Our target is a protein from Rhizobium sp. NFR07, annotated as containing an antitoxin Xre/MbcA/ParS-like toxin-binding domain. The sequence, which may be just one domain of it, is: MPKERSRPVVSEMQVVTRAATTAAALLGIDDHALAEILGLQEVSVQRMQCLDHLLEKGSEPFERALLLIGVFRNLHAMGVGEEEAARSWLGRHNRALGAVPADMIRTRTGLVDVLDYLMSCAAAEDSSGLLPA

The site is mostly helical, and the binder is a nanobody that starts as: QVQLVESGGGLVRTGGSLRLSCAASGSISIPSSRKWYRQAPGLQREWIATIYRSGATFYASSVEGRFTGSRENEETVYLYLNNLEPEDTAVYYCEVYDYSSRRSYWGQGTQVTVSS

Co-folded model of the target and the binder:
Amino acid sequence: MPKERSRPVVSEMQVVTRAATTAAALLGIDDHALAEILGLQEVSVQRMQCLDHLLEKGSEPFERALLLIGVFRNLHAMGVGEEEAARSWLGRHNRALGAVPADMIRTRTGLVDVLDYLMSCAAAEDSSGLLPA
Amino acid sequence: QVQLVESGGGLVRTGGSLRLSCAASGSISIPSSRKWYRQAPGLQREWIATIYRSGATFYASSVEGRFTGSRENEETVYLYLNNLEPEDTAVYYCEVYDYSSRRSYWGQGTQVTVSS
Repeated sequence: MPKERSRPVVSEMQVVTRAATTAAALLGIDDHALAEILGLQEVSVQRMQCLDHLLEKGSEPFERALLLIGVFRNLHAMGVGEEEAARSWLGRHNRALGAVPADMIRTRTGLVDVLDYLMSCAAAEDSSGLLPA
Repeated sequence: QVQLVESGGGLVRTGGSLRLSCAASGSISIPSSRKWYRQAPGLQREWIATIYRSGATFYASSVEGRFTGSRENEETVYLYLNNLEPEDTAVYYCEVYDYSSRRSYWGQGTQVTVSS
């Protein structure tokens, strides 16, 4: 039956899983680091690349993935528009946060603080306050 | 039911100081840092400070060096307003965002009035 060959419905879990691996790649985060950021084993992250492992809605890894995706989106929207600038920002000590953002994102609390920093920069009067070194 | 309550506003002379507090109650699944805003008469609400969950702080240039934020705990933060000027007259609000529900929660605001 032709109708039964229609494209499968893409679930929220598939969308978030794909977005998380895409964000990680663009931010220069390898599978080992992504596993630590999400609180997963590295093999699970490797399987996420082909959607053999999906982030479960409501789980801690799913929530951390949403935060990481938010970090990527804000950096991309407010930064220089290049992957290099985003990767450089994550790797440098940030004076306002008092730490290196790449290290901070390895915990839930640090992920939230990094995201909030980026959103606070967006709330500033103009882009001059965005991404201070 | 999430509720934020600001307090500590009042009337103060130029050069004076005040301590504002913001206490959050209720359950927030994934709470953001606590943000302070102010709205002067006839102006748009402006962001002035963020107090991160780590205790680190970040300020708008208009208040940097004069205002200091601090976090007592997950529920309560403070904003110390020093060397106040008449231009600091505004209603001061605190805000927290829940990343799980994608909702912002605001307090009722506390009035700060700086006389010359």

Numbering runs sequentially along each chain, with no antibody scheme. On the target, the site takes in helical residues from E60 to L67 and from M104 to S120, plus a loop at A96 to G98. At the outset, the binder's CDR1 meets target E63, R108 and D116, its CDR2 lies against the loop and around D113, and its CDR3 places Y99 against L67, V112, L115, D116 and M119.

Every structure and every effect of an edit here is inferred from a computed model, and none is measured. Each mutant is made from the working design, the best so far, and compared with it.

We begin in CDR2 with S54L, which is strongly disfavored by the calculation. The binder's S54 hydrogen-bonds through its backbone to target D113. With leucine there, the model finds no reliable pose, so we have no new contacts to explain the drop.

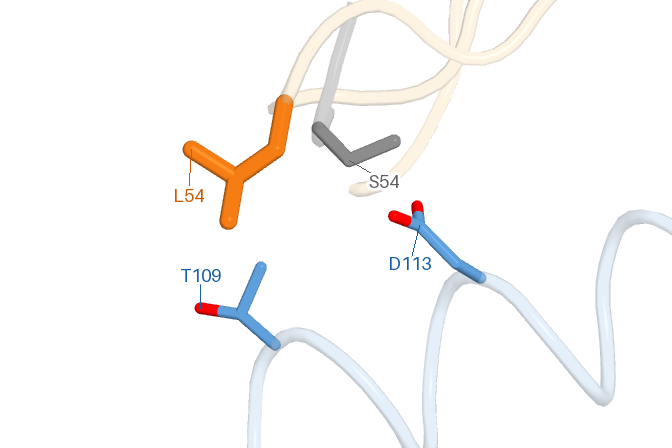
S54L, laid onto the earlier design's pose near target T109 and D113, with the old side chain gray, the new one orange and target residues blue. Only one of the repeated predictions is pictured each time, with dashes for its possible hydrogen bonds; the text counts only contacts that most of the models share.

With A56G, predicted binding is essentially unchanged. The alanine rests on target L97, whereas glycine only grazes A96. Meanwhile binder T57 gains a backbone-to-backbone hydrogen bond with A96, and binder F58 reaches target S120, which may offset the lost methyl group. We keep the alanine.

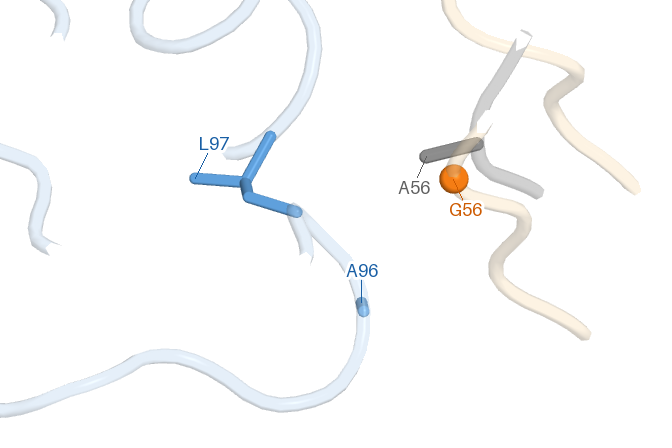
A56G beside target A96 and L97.

Next comes F58N, and predicted affinity is higher. The phenylalanine lies against target A96 and Y117; the smaller, polar asparagine keeps only A96. Elsewhere, binder Y99 gains a hydrogen bond to the backbone of target D116. Perhaps removing the ring lets the binder settle better. F58N enters the working design.

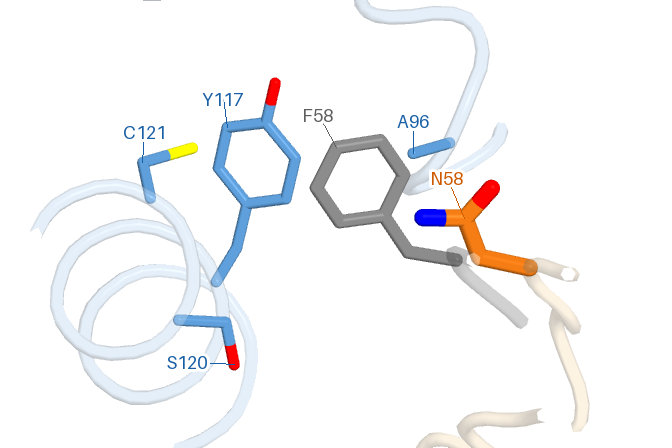
F58N with target A96, Y117, S120 and C121.

Y52L together with S54Y sharply reduces predicted binding. The binder's Y52 spans target L97, D113 and Y117, while leucine contacts D116 and Y117. The new Y54 reaches target M104 and still bonds to D113, but the pose shifts. Binder W47 and T50 pick up packing contacts, while R53 loses its backbone bond to D113, N58 leaves A96, and Y99 loses its bond to the D116 backbone. Either edit could be responsible, and neither is kept.

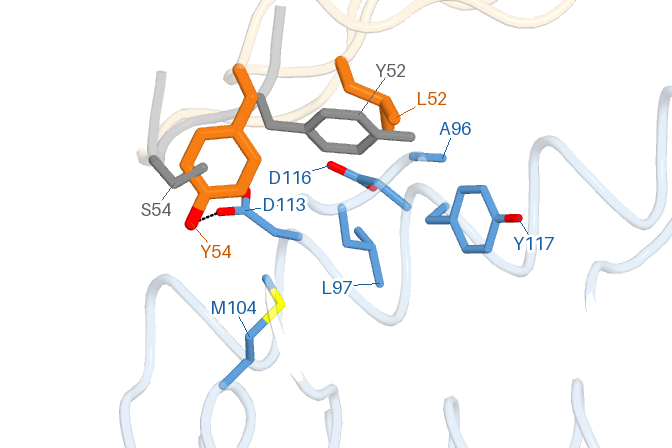
Y52L and S54Y among target A96, L97, M104, D113, D116 and Y117.

For T57S, predicted affinity is lower. Both residues merely brush target A96, yet binder Y99 loses its contact with M119 and its bond to the D116 backbone. The effect seems indirect, possibly because a β-branched residue helps hold the shape of CDR2. Threonine stays.

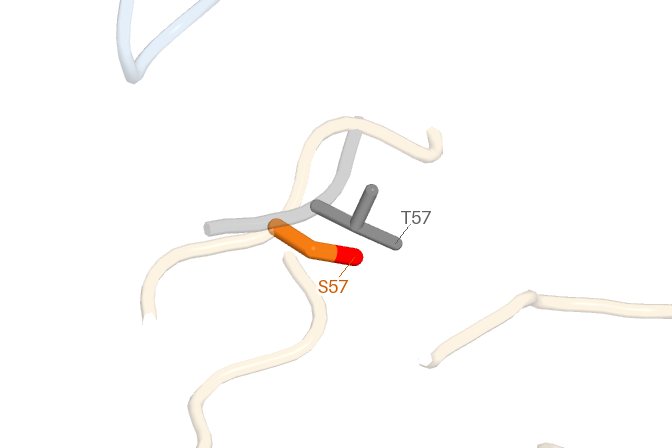
T57S, with no target residue close enough to be drawn.

In CDR3, Y97F leaves predicted binding about where it was. The tyrosine only skims target M119, and the phenylalanine makes no consistent contact. Binder S54 loses a hydrogen bond to D113 at little apparent cost. The hydroxyl at 97 seems to matter little, and the working design stands.

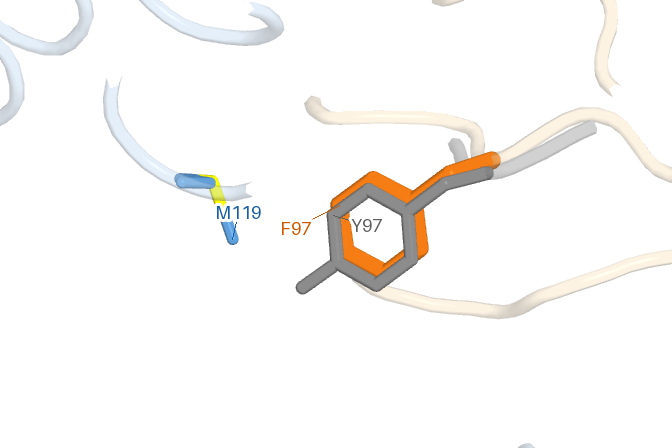
Y97F near target M119.

The pair R53N and T57I is favored by the calculation. Binder R53 leans on target V112 and bonds to D113 through its backbone. Asparagine keeps that bond and adds another, as suits a short amide beside a carboxylate. I57 has no lasting target contact, though it is β-branched like threonine. Binder I30 gains packing on R108 and N58 bonds to the backbone of A96, while S54 and Y99 each give up a hydrogen bond. We cannot divide the credit, and both edits go forward.

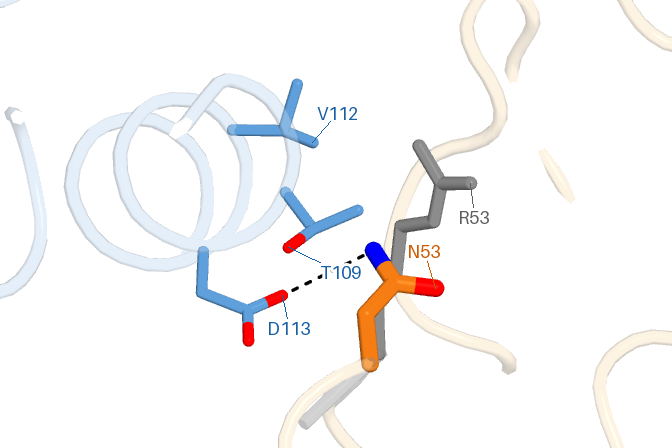
R53N with target T109, V112 and D113.

Combine S54Y with Y99R, and predicted affinity falls steeply. Y54 keeps the backbone bond to D113 and packs against target A99 and M104. The binder's Y99, however, had covered L67, V112, L115 and M119 while hydrogen-bonding to D116, and arginine retains only L115. The contact of I30 with R108 and the bond from N58 to A96 also go. A flexible, charged side chain is plausibly a poor match for this largely hydrophobic patch, though the edit at 54 may contribute. We drop both.

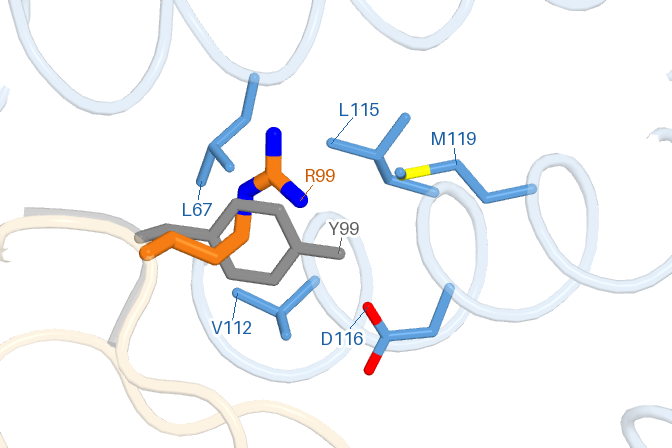
Y99R against target L67, V112, L115, D116 and M119.

The mutant with P31V and A56G shows reduced predicted binding. Proline and valine alike scarcely reach target V112. Glycine again gives up the packing on L97; binder S54 and I57 gain bonds to the target loop's backbone, while N58 loses its own. Since A56G was neutral earlier, we might suspect the loss of proline's rigidity, but the background has changed too. Neither edit stays.

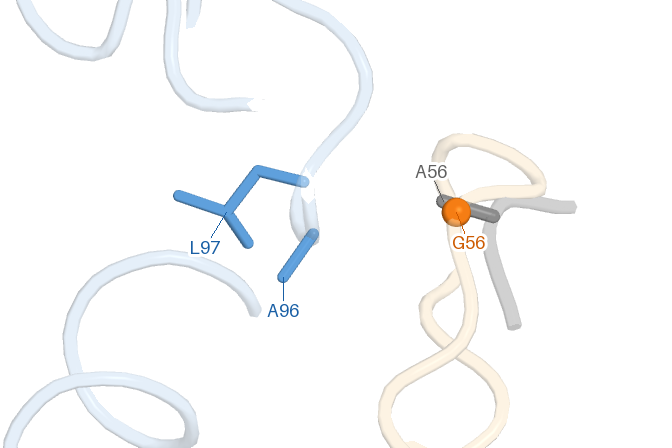
A56G next to target A96 and L97.

With I30F and S54L, predicted binding is improved. The binder's I30 contacts target E63 and R108, and phenylalanine extends that to L67 and V112, apparently filling more of the hydrophobic surface between the helices. L54 preserves the backbone bond to D113 and settles against T109, as does N53, although Y99 loses M119. Recall that S54L alone fared very badly in the starting design. The ring at 30 may outweigh a cost, or the intervening edits may have made leucine acceptable. Both join the working design.

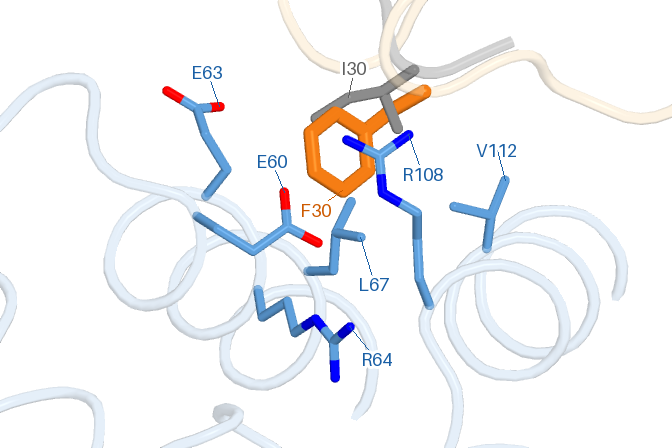
I30F among target E60, E63, R64, L67, R108 and V112.

Now take S33K, for which predicted affinity is much lower. The binder's S33 holds target D116 with both its backbone and its hydroxyl. Lysine keeps the backbone bond, but its side chain lies along D116 and bonds to S120 instead, and binder K35 loses its salt bridge to D116. So an extra positive charge near an aspartate need not help; here it seems to disturb the existing network. We keep serine.

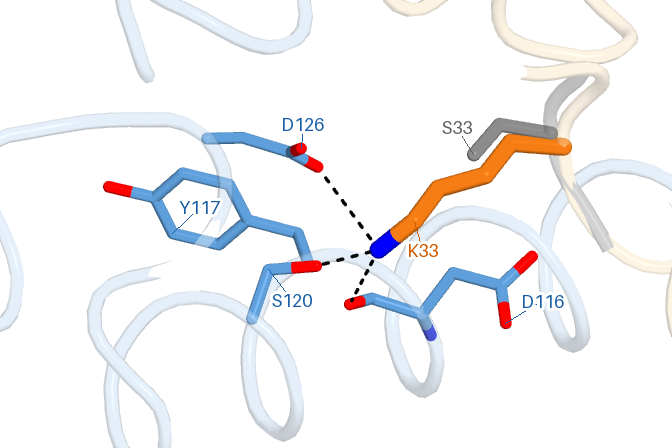
S33K with target D116, Y117, S120 and D126.

S32T paired with L54V is also heavily disfavored by the calculation. Binder S32 sits at the fringe of target V112 and D116, and threonine presses against D116. Valine keeps the backbone bond to D113 but trades T109 for M104, and binder N53 loses T109 as well. Crowding at D116 or the loss of T109 could each explain this, and the pair is set aside.

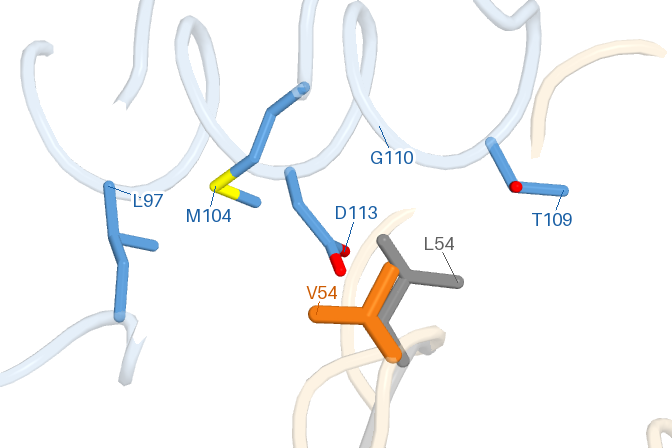
L54V among target L97, M104, T109, G110 and D113.

S33Y greatly reduces predicted binding. In place of serine's hydrogen bonds to target D116, we get no dependable pose at all. Taken with the lysine result, this suggests that position 33 has little room for a large side chain. Serine remains.

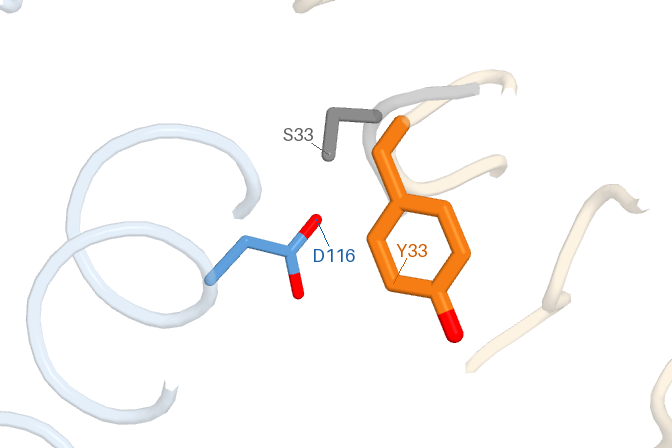
S33Y beside target D116.

For F30I with L54F, predicted affinity is lower. Going back to isoleucine keeps target E63 and R108 but surrenders L67 and V112. F54 holds the backbone bond to D113 and lies on M104 and G110 instead of T109, while binder Y99 regains M119. This fits a useful role for the ring at 30, without separating it from the edit at 54. We retain F30 and L54.

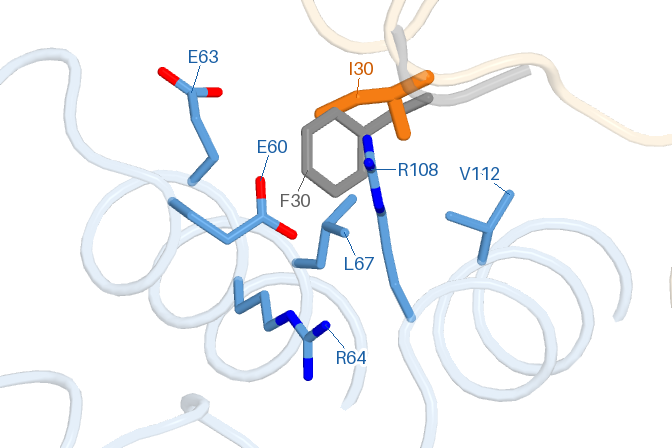
F30I with target E60, E63, R64, L67, R108 and V112.

R102W makes no appreciable difference to predicted binding. The binder's arginine is only just within reach of target L66, and tryptophan forms no stable contact. A large hydrophobic side chain presumably gains nothing without a surface to rest on, so arginine stays.

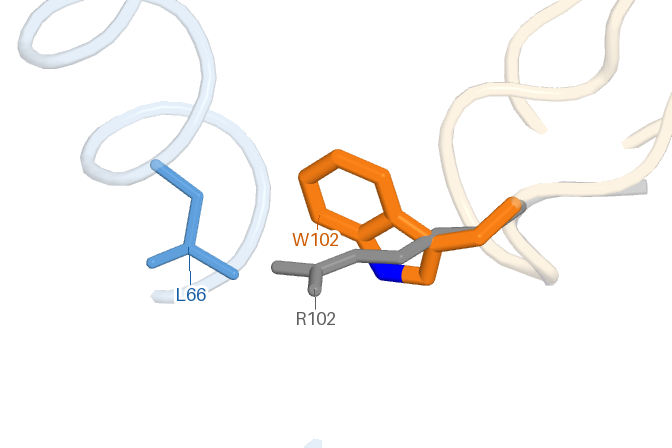
R102W near target L66.

L54Y with N58W gives far lower predicted affinity, and the pose moves. Position 54 leaves T109 and D113 for target A96 and Y117, bonding to the Y117 backbone. Position 58 abandons its packing and hydrogen bond at A96 for D116 and M119. Binder Y52 slides from L97 and Y117 onto D116, and the K35 salt bridge breaks. The added bulk seems too much for CDR2 in its previous seat, and we keep neither edit.

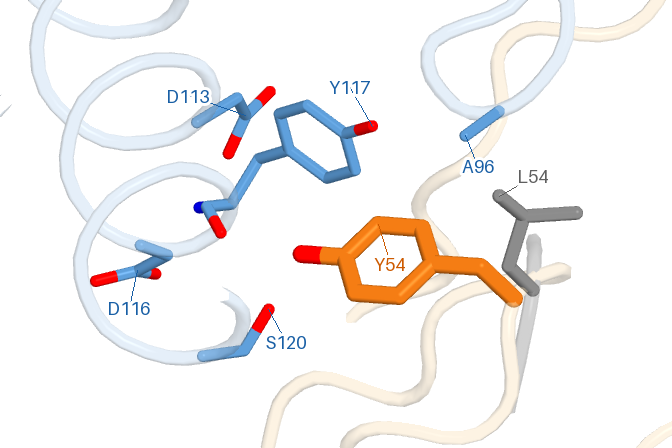
L54Y, with the old binder laid onto the new pose, among target A96, D113, D116, Y117 and S120.

The best design overall therefore carries I30F, R53N, S54L, T57I and F58N. It has a confidently modelled interface and much better predicted binding than the start, and its sequence is: QVQLVESGGGLVRTGGSLRLSCAASGSISFPSSRKWYRQAPGLQREWIATIYNLGAINYASSVEGRFTGSRENEETVYLYLNNLEPEDTAVYYCEVYDYSSRRSYWGQGTQVTVSS

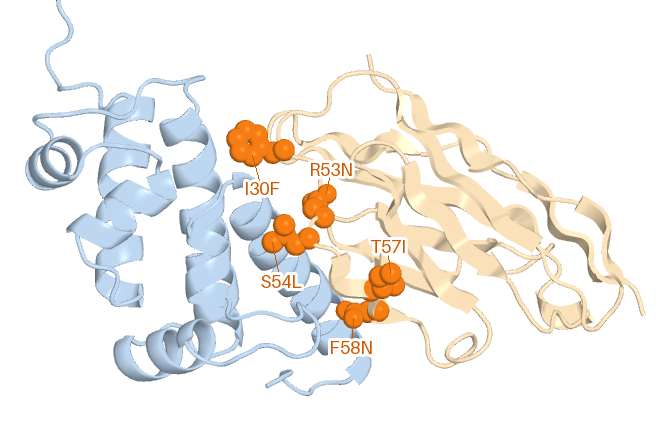
The final complex, with the target pale blue, the binder pale orange and the side chains that differ from the start as orange spheres.

So what does this target want? The predictions favor polar partners for its aspartates, flanked by aromatic packing. Target D116 takes hydrogen bonds from a small serine at binder 33 and from Y99, plus a salt bridge from K35. Target D113 is held by the backbone at binder 53 and 54, with asparagine at 53 adding a further bond.

Around these, the favored design puts F30 and Y99 on the hydrophobic surface at target L67 and V112, and Y52 across L97 and Y117. The target's loop is met by compact residues, A56 and N58. A β-branched residue at 57 may help indirectly, and leucine at 54 is favored only in the company of other edits.

The predictions argue against large side chains at 33, serine at 57, and combinations that displace Y52 or Y99 or break the K35 salt bridge. Every mutant with an aromatic residue at 54 is disfavored, although each carries another edit as well. At the margins, binder positions 97 and 102, the edits tried offer no predicted gain.